The starting design was an antibody Fv modelled against a bacterial DUF1330 domain-containing protein, where it lay across a helix and the neighbouring strand. All structures and outcomes here were computed, with each verdict resting on a predicted interface rather than an experiment.

Target: MAAYCFFDVREVTDPVKLDQYKNGVLATVQQHGGRYLLLGGQCDRVEGTWQPVTPVLIQFPSLEQAYKWYNSEAYKPLKALRLAATSGDAVFMESVPSDFVRDG

Starting design: VH: QVQLVQSGAEVKKPGASVKVSCKGSGYTSTNSYVHWVRQAPGQRLEWIGEIEFEDGVTYYNQKFKGRVTLTVDISASTAYMELSSLRSEDTAVYYCARQSFDEEEDEFSVVWGQGTLVTVSS VL: DVVMTQSPLSLPVTPGEPASISCRSSQSSSSPFIIVLDNWYLQKPGQSPQLLIYGLSYRASGVPDRFSGSGSGTDFTLKISRVEAEDVGVYYCMQANVISATFGQGTKVEIK

Backbone model:
């Protein structure tokens, strides 16, 4: 039902462009019904070899809405800033349905 | 047309509690946040906190921690703010503001309630 | 705590002329964990506040295009290209992050 957009920002190569991104991105997330759940918090590796560096997690109402945001005209210039300013990975994931116990 | 209607004015004694309601109509989505803001006479707006309508997650201004509780009743489309241990300094107009996302327009909006005067006097 | 400073605090205006209100936040957007939202609100006499501008420059639904916003995460400006009589009231800037929000002192705009 909900979608979870995970970003691991591993390196910042242009802090000025990233700052421009940070000043604009929240409005675009709100325009699409999203909210931040993780924003660069402490990340403890308890097992395995994967170590996220700067985890960011944004929840959207649906995977469809997450893609509407990601492909929106409002986000396009910000996406370009982030990609020019950073290296990392992004993965979009889906939650269980909100009515998981019961499907009406 | 979406609307927010708040409960009526209240007069309370110091030490009492007040619970203000904020009922929404015309909303088709639970993807919204309800913010609570107050304005004492002649003063600036002051943010009290917010609650996510669908899952009840709350954030509070530290100034009010321990005295304010925000809740929602999804089926009634109503948010509540309860403020306890009232003092004369809590005399203010209390506003709710509901930030909602409209999937049809790909646009968010904010609608404010009309305000609820809470007067704290002996 | 974030401190929001508006300038001017009182702004007498002549209808048809431009007006400008500035806001400065003590919170630095250079922190790697600070993602901010900078908004403007108008409270007309006897009314609830209304959102004018969010995210520095996006006009809220129904807001006339004579209102515009610009700036950075710490210094931002509301402009009214031609003030109308209906624009009187108190204008508030506000900066939010993910967990909190702070309003400025307000700027009272009135017809001189």
């Amino acid at each position: 039902m909900a979608a979870y957009c995970f970003f691991d920002v591993r390196e910042v190569t242009d802090p000025v462009k990233l700052d421009q991104y940070k000043n604009g991105v929240l409005a675009t997330v709100q325009q699409h019904g999203g909210r931040y759940l993780l924003l660069g918090g402490q990340c403890d590796r308890v097992e395995g070899t994967w170590q996220p560096v700067t985890p960011v997690l944004i929840q959207f109402p649906s995977l469809e809405q997450a893609y509407k945001w990601y492909n929106s005209e409002a986000y396009k210039p910000l996406k370009a800033l982030r990609l020019a300013a950073t290296s990392g990975d992004a993965v979009f994931m889906e939650s269980v349905p909100s009515d998981f116990v019961r499907d009406g | 047309q979406v609307q927010l209607v708040q409960s009526g004015a209240e007069v309370k004694k110091p030490g009492a509690s007040v619970k203000v309601s904020c009922k929404g109509s015309g909303y088709t989505s639970t993807n919204s946040y309800v913010h609570w803001v107050r304005q004492a006479p002649g003063q600036r707006l002051e943010w009290i906190g917010e609650i996510e309508f669908e899952d009840g997650v709350t954030y509070y201004n530290q100034k009010f921690k321990g005295r304010v509780t925000l809740t929602v009743d999804i089926s009634a489309s109503t948010a509540y703010m309860e403020l306890s241990s009232l003092r004369s300094e809590d005399t203010a107009v209390y506003y709710c503001a509901r930030q909602s996302f409209d999937e049809e327009e790909d646009e968010f909006s904010v609608v404010w309630g009309q305000g609820t005067l809470v007067t704290v006097s002996s | 705590d974030v401190v929001m400073t508006q300038s001017p605090l009182s702004l007498p205006v002549t209808p048809g002329e431009p007006a400008s209100i500035s806001c400065r936040s003590s919170q630095s957007s250079s922190s790697p964990f600070i993602i901010v939202l900078d908004n403007w609100y108008l409270q007309k006499p006897g009314q609830s506040p209304q959102l004018l501008i969010y995210g520095l420059s996006y006009r809220a639904s129904g807001v006339p295009d004579r209102f515009s916003g610009s700036g950075s995460g710490t210094d931002f400006t509301l402009k009214i290209s031609r003030v109308e009589a209906e624009d009187v009231g108190v204008y508030y800037c506000m900066q939010a992050n993910v967990i909190s929000a702070t309003f400025g002192q307000g700027t009272k705009v009135e017809i001189k």

Numbering runs sequentially along each chain, not by an antibody scheme. Binder residues carry VH or VL, and residues without a prefix belong to the target.

In CDR-L1, VL I35 nestled among K22, V25, L26, Y36 and L39, with VL L37 against L26 and A27. Further along the helix, VL Y54 and VL Y58 covered A27 and Q31. From CDR-H3, VH F101 lay over Q31, H32, G33 and Q65, while VH Y33, VH E52 and VH D55 gathered around R35 on the strand. This design was the first reference, and each step was made from, and compared with, the reference of the moment.

## Step 1: VH E103D

Shortening this CDR-H3 acid with VH E103D was predicted to be strongly deleterious. The glutamate had only grazed P61, yet the aspartate variant could not be placed reliably on the target. So light a contact did not explain the loss, and the reference stood.

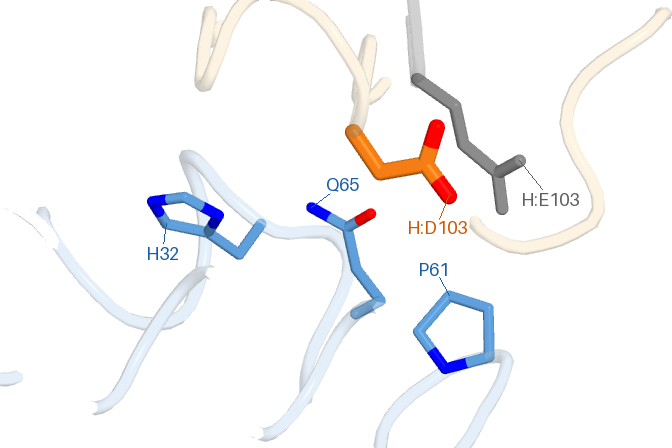
VH E103D overlaid on the earlier pose, with the old side chain gray, the new one orange, and target H32, P61 and Q65 blue. Each close-up shows one of several predicted models, with close polar atoms joined by dashes; only those that persist from model to model count as bonds in the text.

## Step 2: VH D55I and VL Y58R

Together, VH D55I and VL Y58R were expected to reduce affinity. In CDR-H2, isoleucine could not replace the aspartate's salt bridge to R35, and VH E52 lost its bridge too. In CDR-L2, arginine found no stable partner where tyrosine had covered A27 and Q31. Either mutation could have been responsible, and neither was kept.

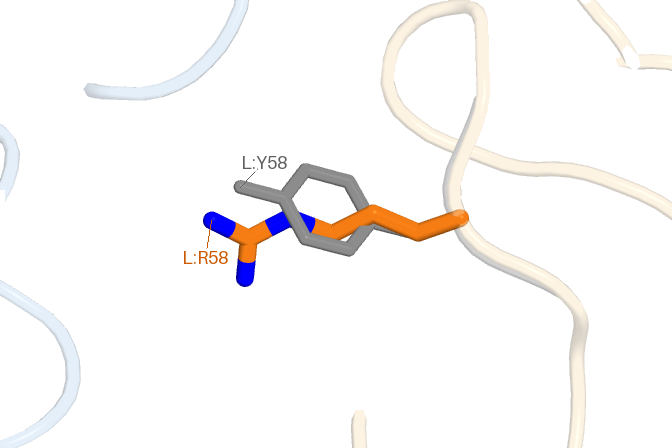
VL Y58R, with the old binder overlaid on the new pose and no target residue near enough to draw.

## Step 3: VH V57I and VL Y54I

Predicted affinity was lower with VH V57I and VL Y54I, so both were dropped. The framework residue VL Y54 had rested against A27 and Q31 and hydrogen-bonded to Q31, whereas the shorter, nonpolar isoleucine hardly reached them. VH position 57 had no lasting contact before or after, making the tyrosine's loss the likelier cause, though it was not isolated.

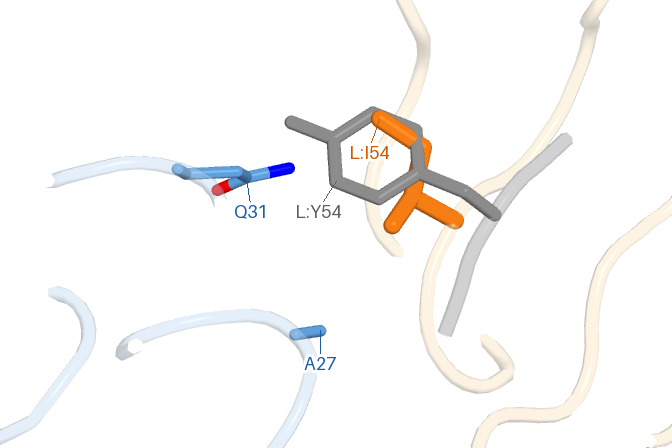
VL Y54I beside target A27 and Q31.

## Step 4: VH Y33N and VL G55R

The pairing of VH Y33N and VL G55R was expected to hurt badly and was discarded. No dependable binding pose emerged. Asparagine removed a CDR-H1 ring that had leaned on R35, and arginine may have crowded the helix where glycine had skimmed A27. The two effects could not be separated.

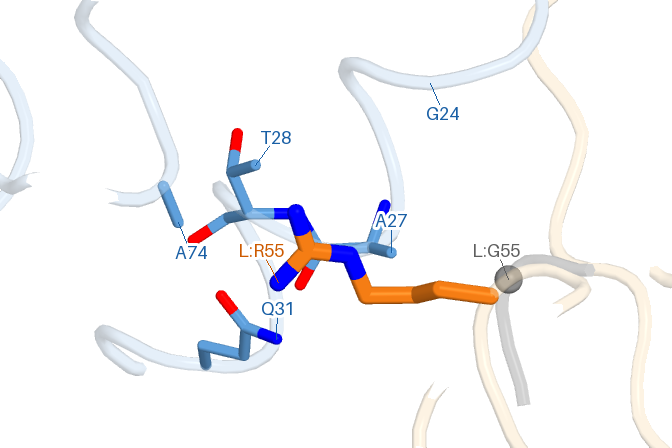
VL G55R overlaid on the earlier pose, near target G24, A27, T28, Q31 and A74.

## Step 5: VL Y58N

On its own, VL Y58N was predicted to be harmful. Asparagine formed a hydrogen bond to Q31 but gave up the ring's packing against A27 and Q31. This suggested that covering the helix was worth more here than the new polar contact. Tyrosine stayed.

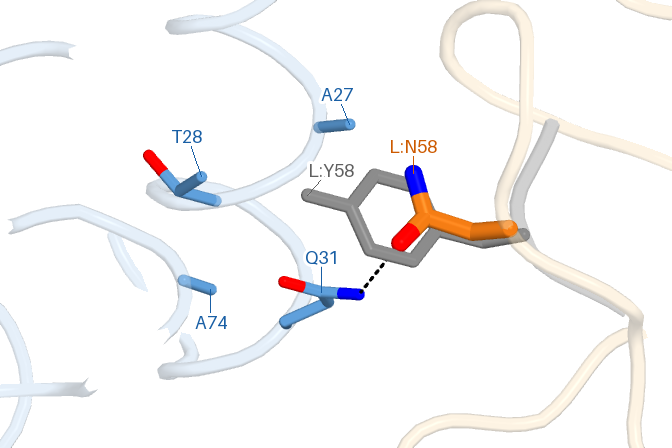
VL Y58N with target A27, T28, Q31 and A74.

## Step 6: VH F101L

VH F101L lowered predicted affinity and was not retained. Leucine still met Q31 and H32 but no longer reached G33 or Q65. New contacts with Q30 and N23 appeared elsewhere, but VH N31 lost its hydrogen bond to the G33 backbone, VH Y33 left R35 and VH F108 left Q30. The broad phenyl ring probably helped seat the surrounding loops.

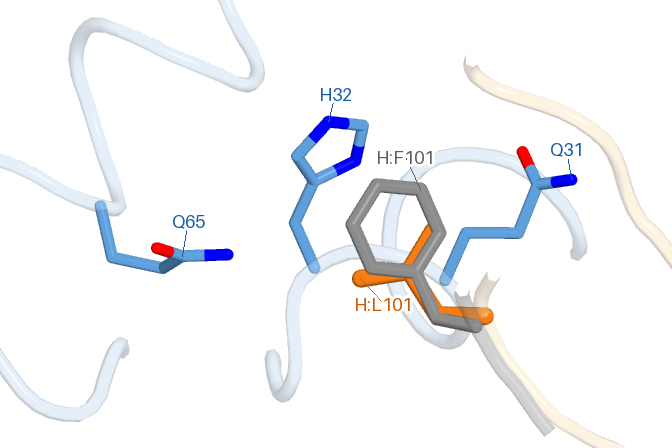
VH F101L near target Q31, H32 and Q65, with the old binder overlaid on the new pose.

## Step 7: VH D55I and VH F101V

Combining VH D55I with VH F101V was predicted to be severely deleterious, leaving the reference unchanged. The modelled complex was too uncertain for its contacts to be read. Removing an acid from R35 while shrinking the ring over Q31 and H32 plausibly weakened neighbouring anchors at once.

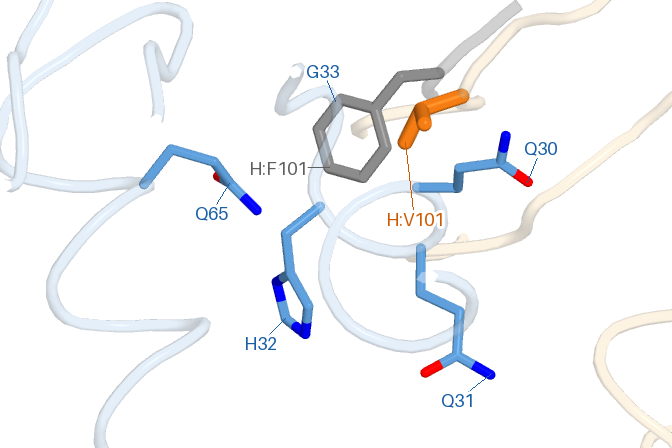
VH F101V overlaid on the earlier pose, among target Q30, Q31, H32, G33 and Q65.

## Step 8: VL V36T

VL V36T was expected to enhance affinity greatly, and the variant became the reference. In CDR-L1, valine had only brushed K22, N23 and L26. Threonine hydrogen-bonded to N23 and made a backbone-to-backbone hydrogen bond with K22, while VL F33 settled against L39. Exchanging a methyl for a hydroxyl preserved the branched shape and apparently suited this polar edge of the helix.

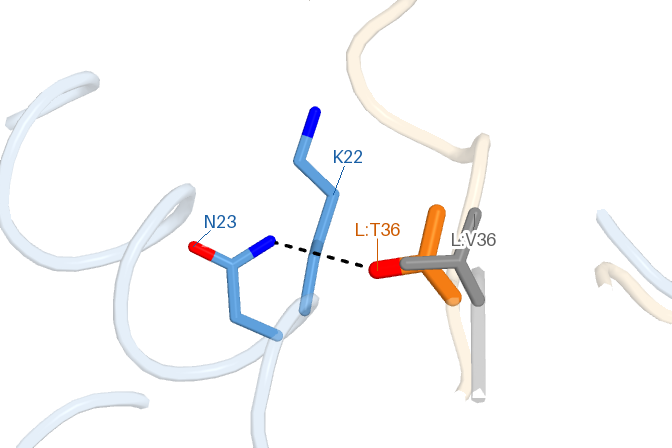
VL V36T next to target K22 and N23.

## Step 9: VH Q99L

With VH Q99L, predicted affinity was much lower, so glutamine remained. Both residues made only marginal contact with Q30. The losses lay elsewhere: VH N31 with G33, VH Y33 with R35, and VH D106 with Q65. The polar glutamine may have supported the arrangement of the VH loops, an indirect role that leucine could not fill.

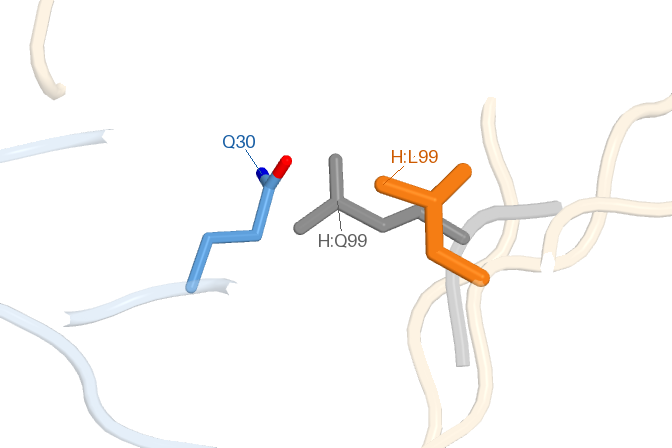
VH Q99L beside target Q30.

## Step 10: VL P32N

VL P32N was predicted to be neutral. A glancing contact from this CDR-L1 position to K22 became a backbone hydrogen bond, a gain perhaps offset by the loss of proline's rigidity. The mutation was not carried forward.

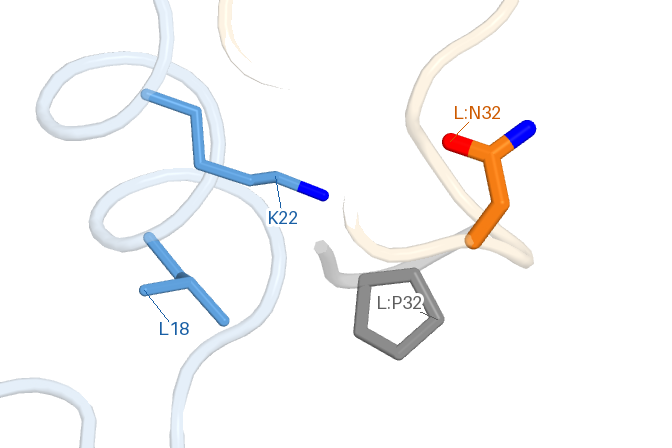
VL P32N with target L18 and K22.

## Step 11: VL T36I and VL G55E

The double mutation VL T36I and VL G55E was predicted to be very harmful and was set aside. It gave no trustworthy pose. Isoleucine lacked the hydroxyl that could bond to N23, and glutamate added bulk and charge beside A27. As in step 4, crowding at VL position 55 was plausible but unproven.

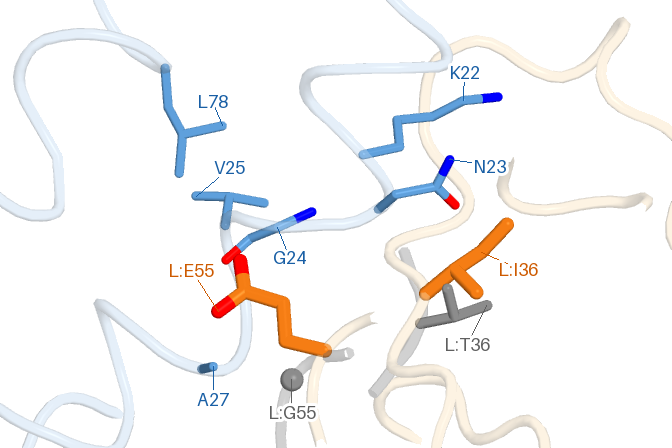
VL T36I and VL G55E near target K22, N23, G24, V25, A27 and L78.

## Step 12: VL I34D and VL N97T

VL I34D with VL N97T was predicted to be beneficial, and both entered the reference. Where isoleucine had scarcely met K22, aspartate lay against it and formed a salt bridge. Some contacts lapsed, including VL S31 with K22 and VL F33 with L39. Since VL position 97 in CDR-L3 had no consistent contact in either form, charge pairing was the likelier explanation, although it was not tested alone.

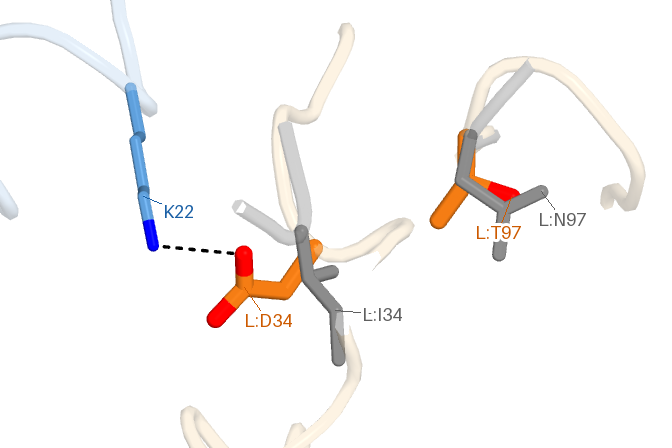
VL I34D and VL N97T, shown with target K22.

## Step 13: VH E103L and VL Y54S

VH E103L plus VL Y54S was expected to hurt, and neither was adopted. In this reference VH E103 hydrogen-bonded to S62, which leucine traded for nonpolar contact with P61. Serine, like isoleucine in step 3, lost the tyrosine's hydrogen bond to Q31 and most of its contact with the helix. Both changes may have contributed.

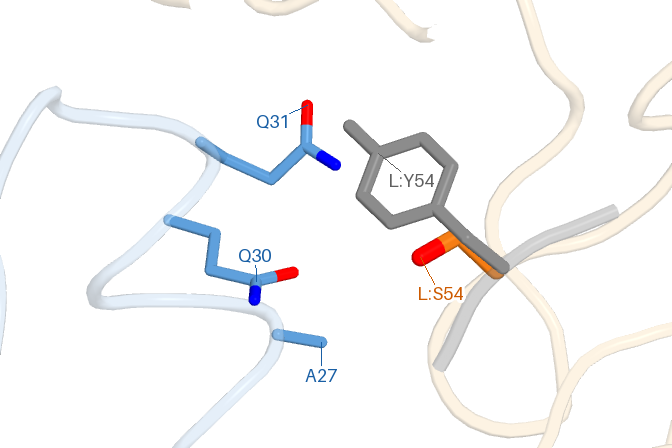
VL Y54S facing target A27, Q30 and Q31.

## Step 14: VH E52Y

Predicted affinity was higher with VH E52Y, which joined the reference. Tyrosine gave up a salt bridge to R35 but stayed against that side chain, and contacts returned between VH F108 and Q31 and between VL F33 and L39. Aromatic rings pair well with arginine's flat, charged group, and with VH D55 already supplying an acid, a ring may have offered more than a second charge.

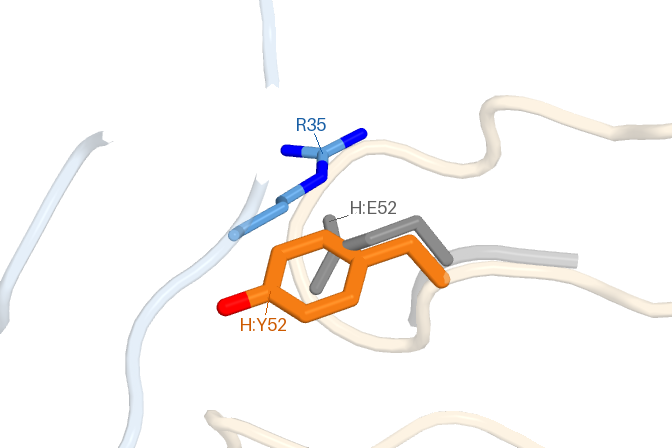
VH E52Y beside target R35.

## Step 15: VH F108S and VL Y58W

Introducing VH F108S and VL Y58W was expected to reduce affinity, so the reference held. In CDR-H3, serine kept little of the phenylalanine's contact with Q30 and Q31. Tryptophan still met A74, as the tyrosine did in this reference, but left A27 and Q31. Both mutations uncovered the same stretch of helix, and their shares of the loss were unresolved.

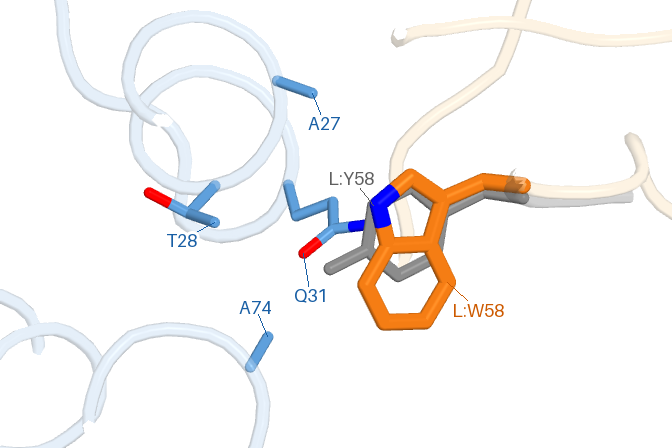
VL Y58W with target A27, T28, Q31 and A74.

## The resulting design

The best design overall carried VH E52Y, VL I34D, VL V36T and VL N97T. Its predicted affinity was much higher than that of the start, and its interface was modelled with confidence.

Final design: VH: QVQLVQSGAEVKKPGASVKVSCKGSGYTSTNSYVHWVRQAPGQRLEWIGEIYFEDGVTYYNQKFKGRVTLTVDISASTAYMELSSLRSEDTAVYYCARQSFDEEEDEFSVVWGQGTLVTVSS VL: DVVMTQSPLSLPVTPGEPASISCRSSQSSSSPFDITLDNWYLQKPGQSPQLLIYGLSYRASGVPDRFSGSGSGTDFTLKISRVEAEDVGVYYCMQATVISATFGQGTKVEIK

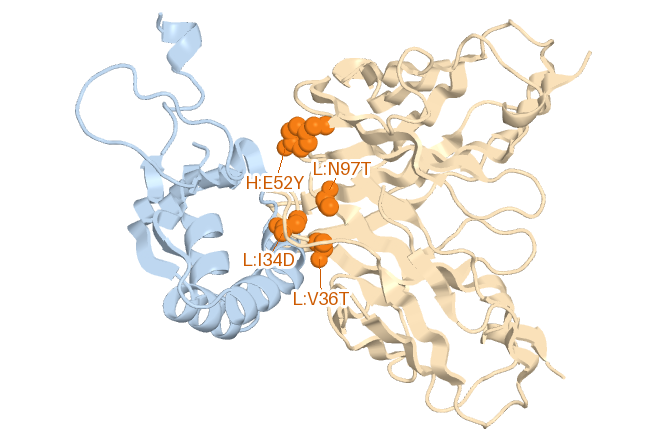
The whole final complex, with the target pale blue, the binder pale orange, and side chains that differ from the start as orange spheres.

## What this target wants from a binder

The predictions favored polar partners near K22 and N23. Threonine at VL 36 gave the clearest gain, although only its backbone bond to K22 persisted in the final model, and aspartate at VL 34 probably added to it. Beside them, VL I35 and VL L37 covered the hydrophobic patch around L26, though neither was varied.

Elsewhere the predictions largely favored aromatic rings: tyrosines at VL 54 and VL 58 over A27 and Q31, and phenylalanines at VH 101 and VH 108 around the end of the helix. R35 was best served by tyrosines at VH 33 and VH 52 together with an acid at VH 55. Single mutations supported the rings at VL 58, VH 101 and VH 52, while the other preferences rested on paired changes.

The predictions disfavored exchanging these rings for smaller side chains, and a larger ring at VL 58 did not preserve the helix contacts. They also argued for keeping VH Q99, VH E103 and, less certainly, VL G55, since light contact with the target did not make a position safe to change.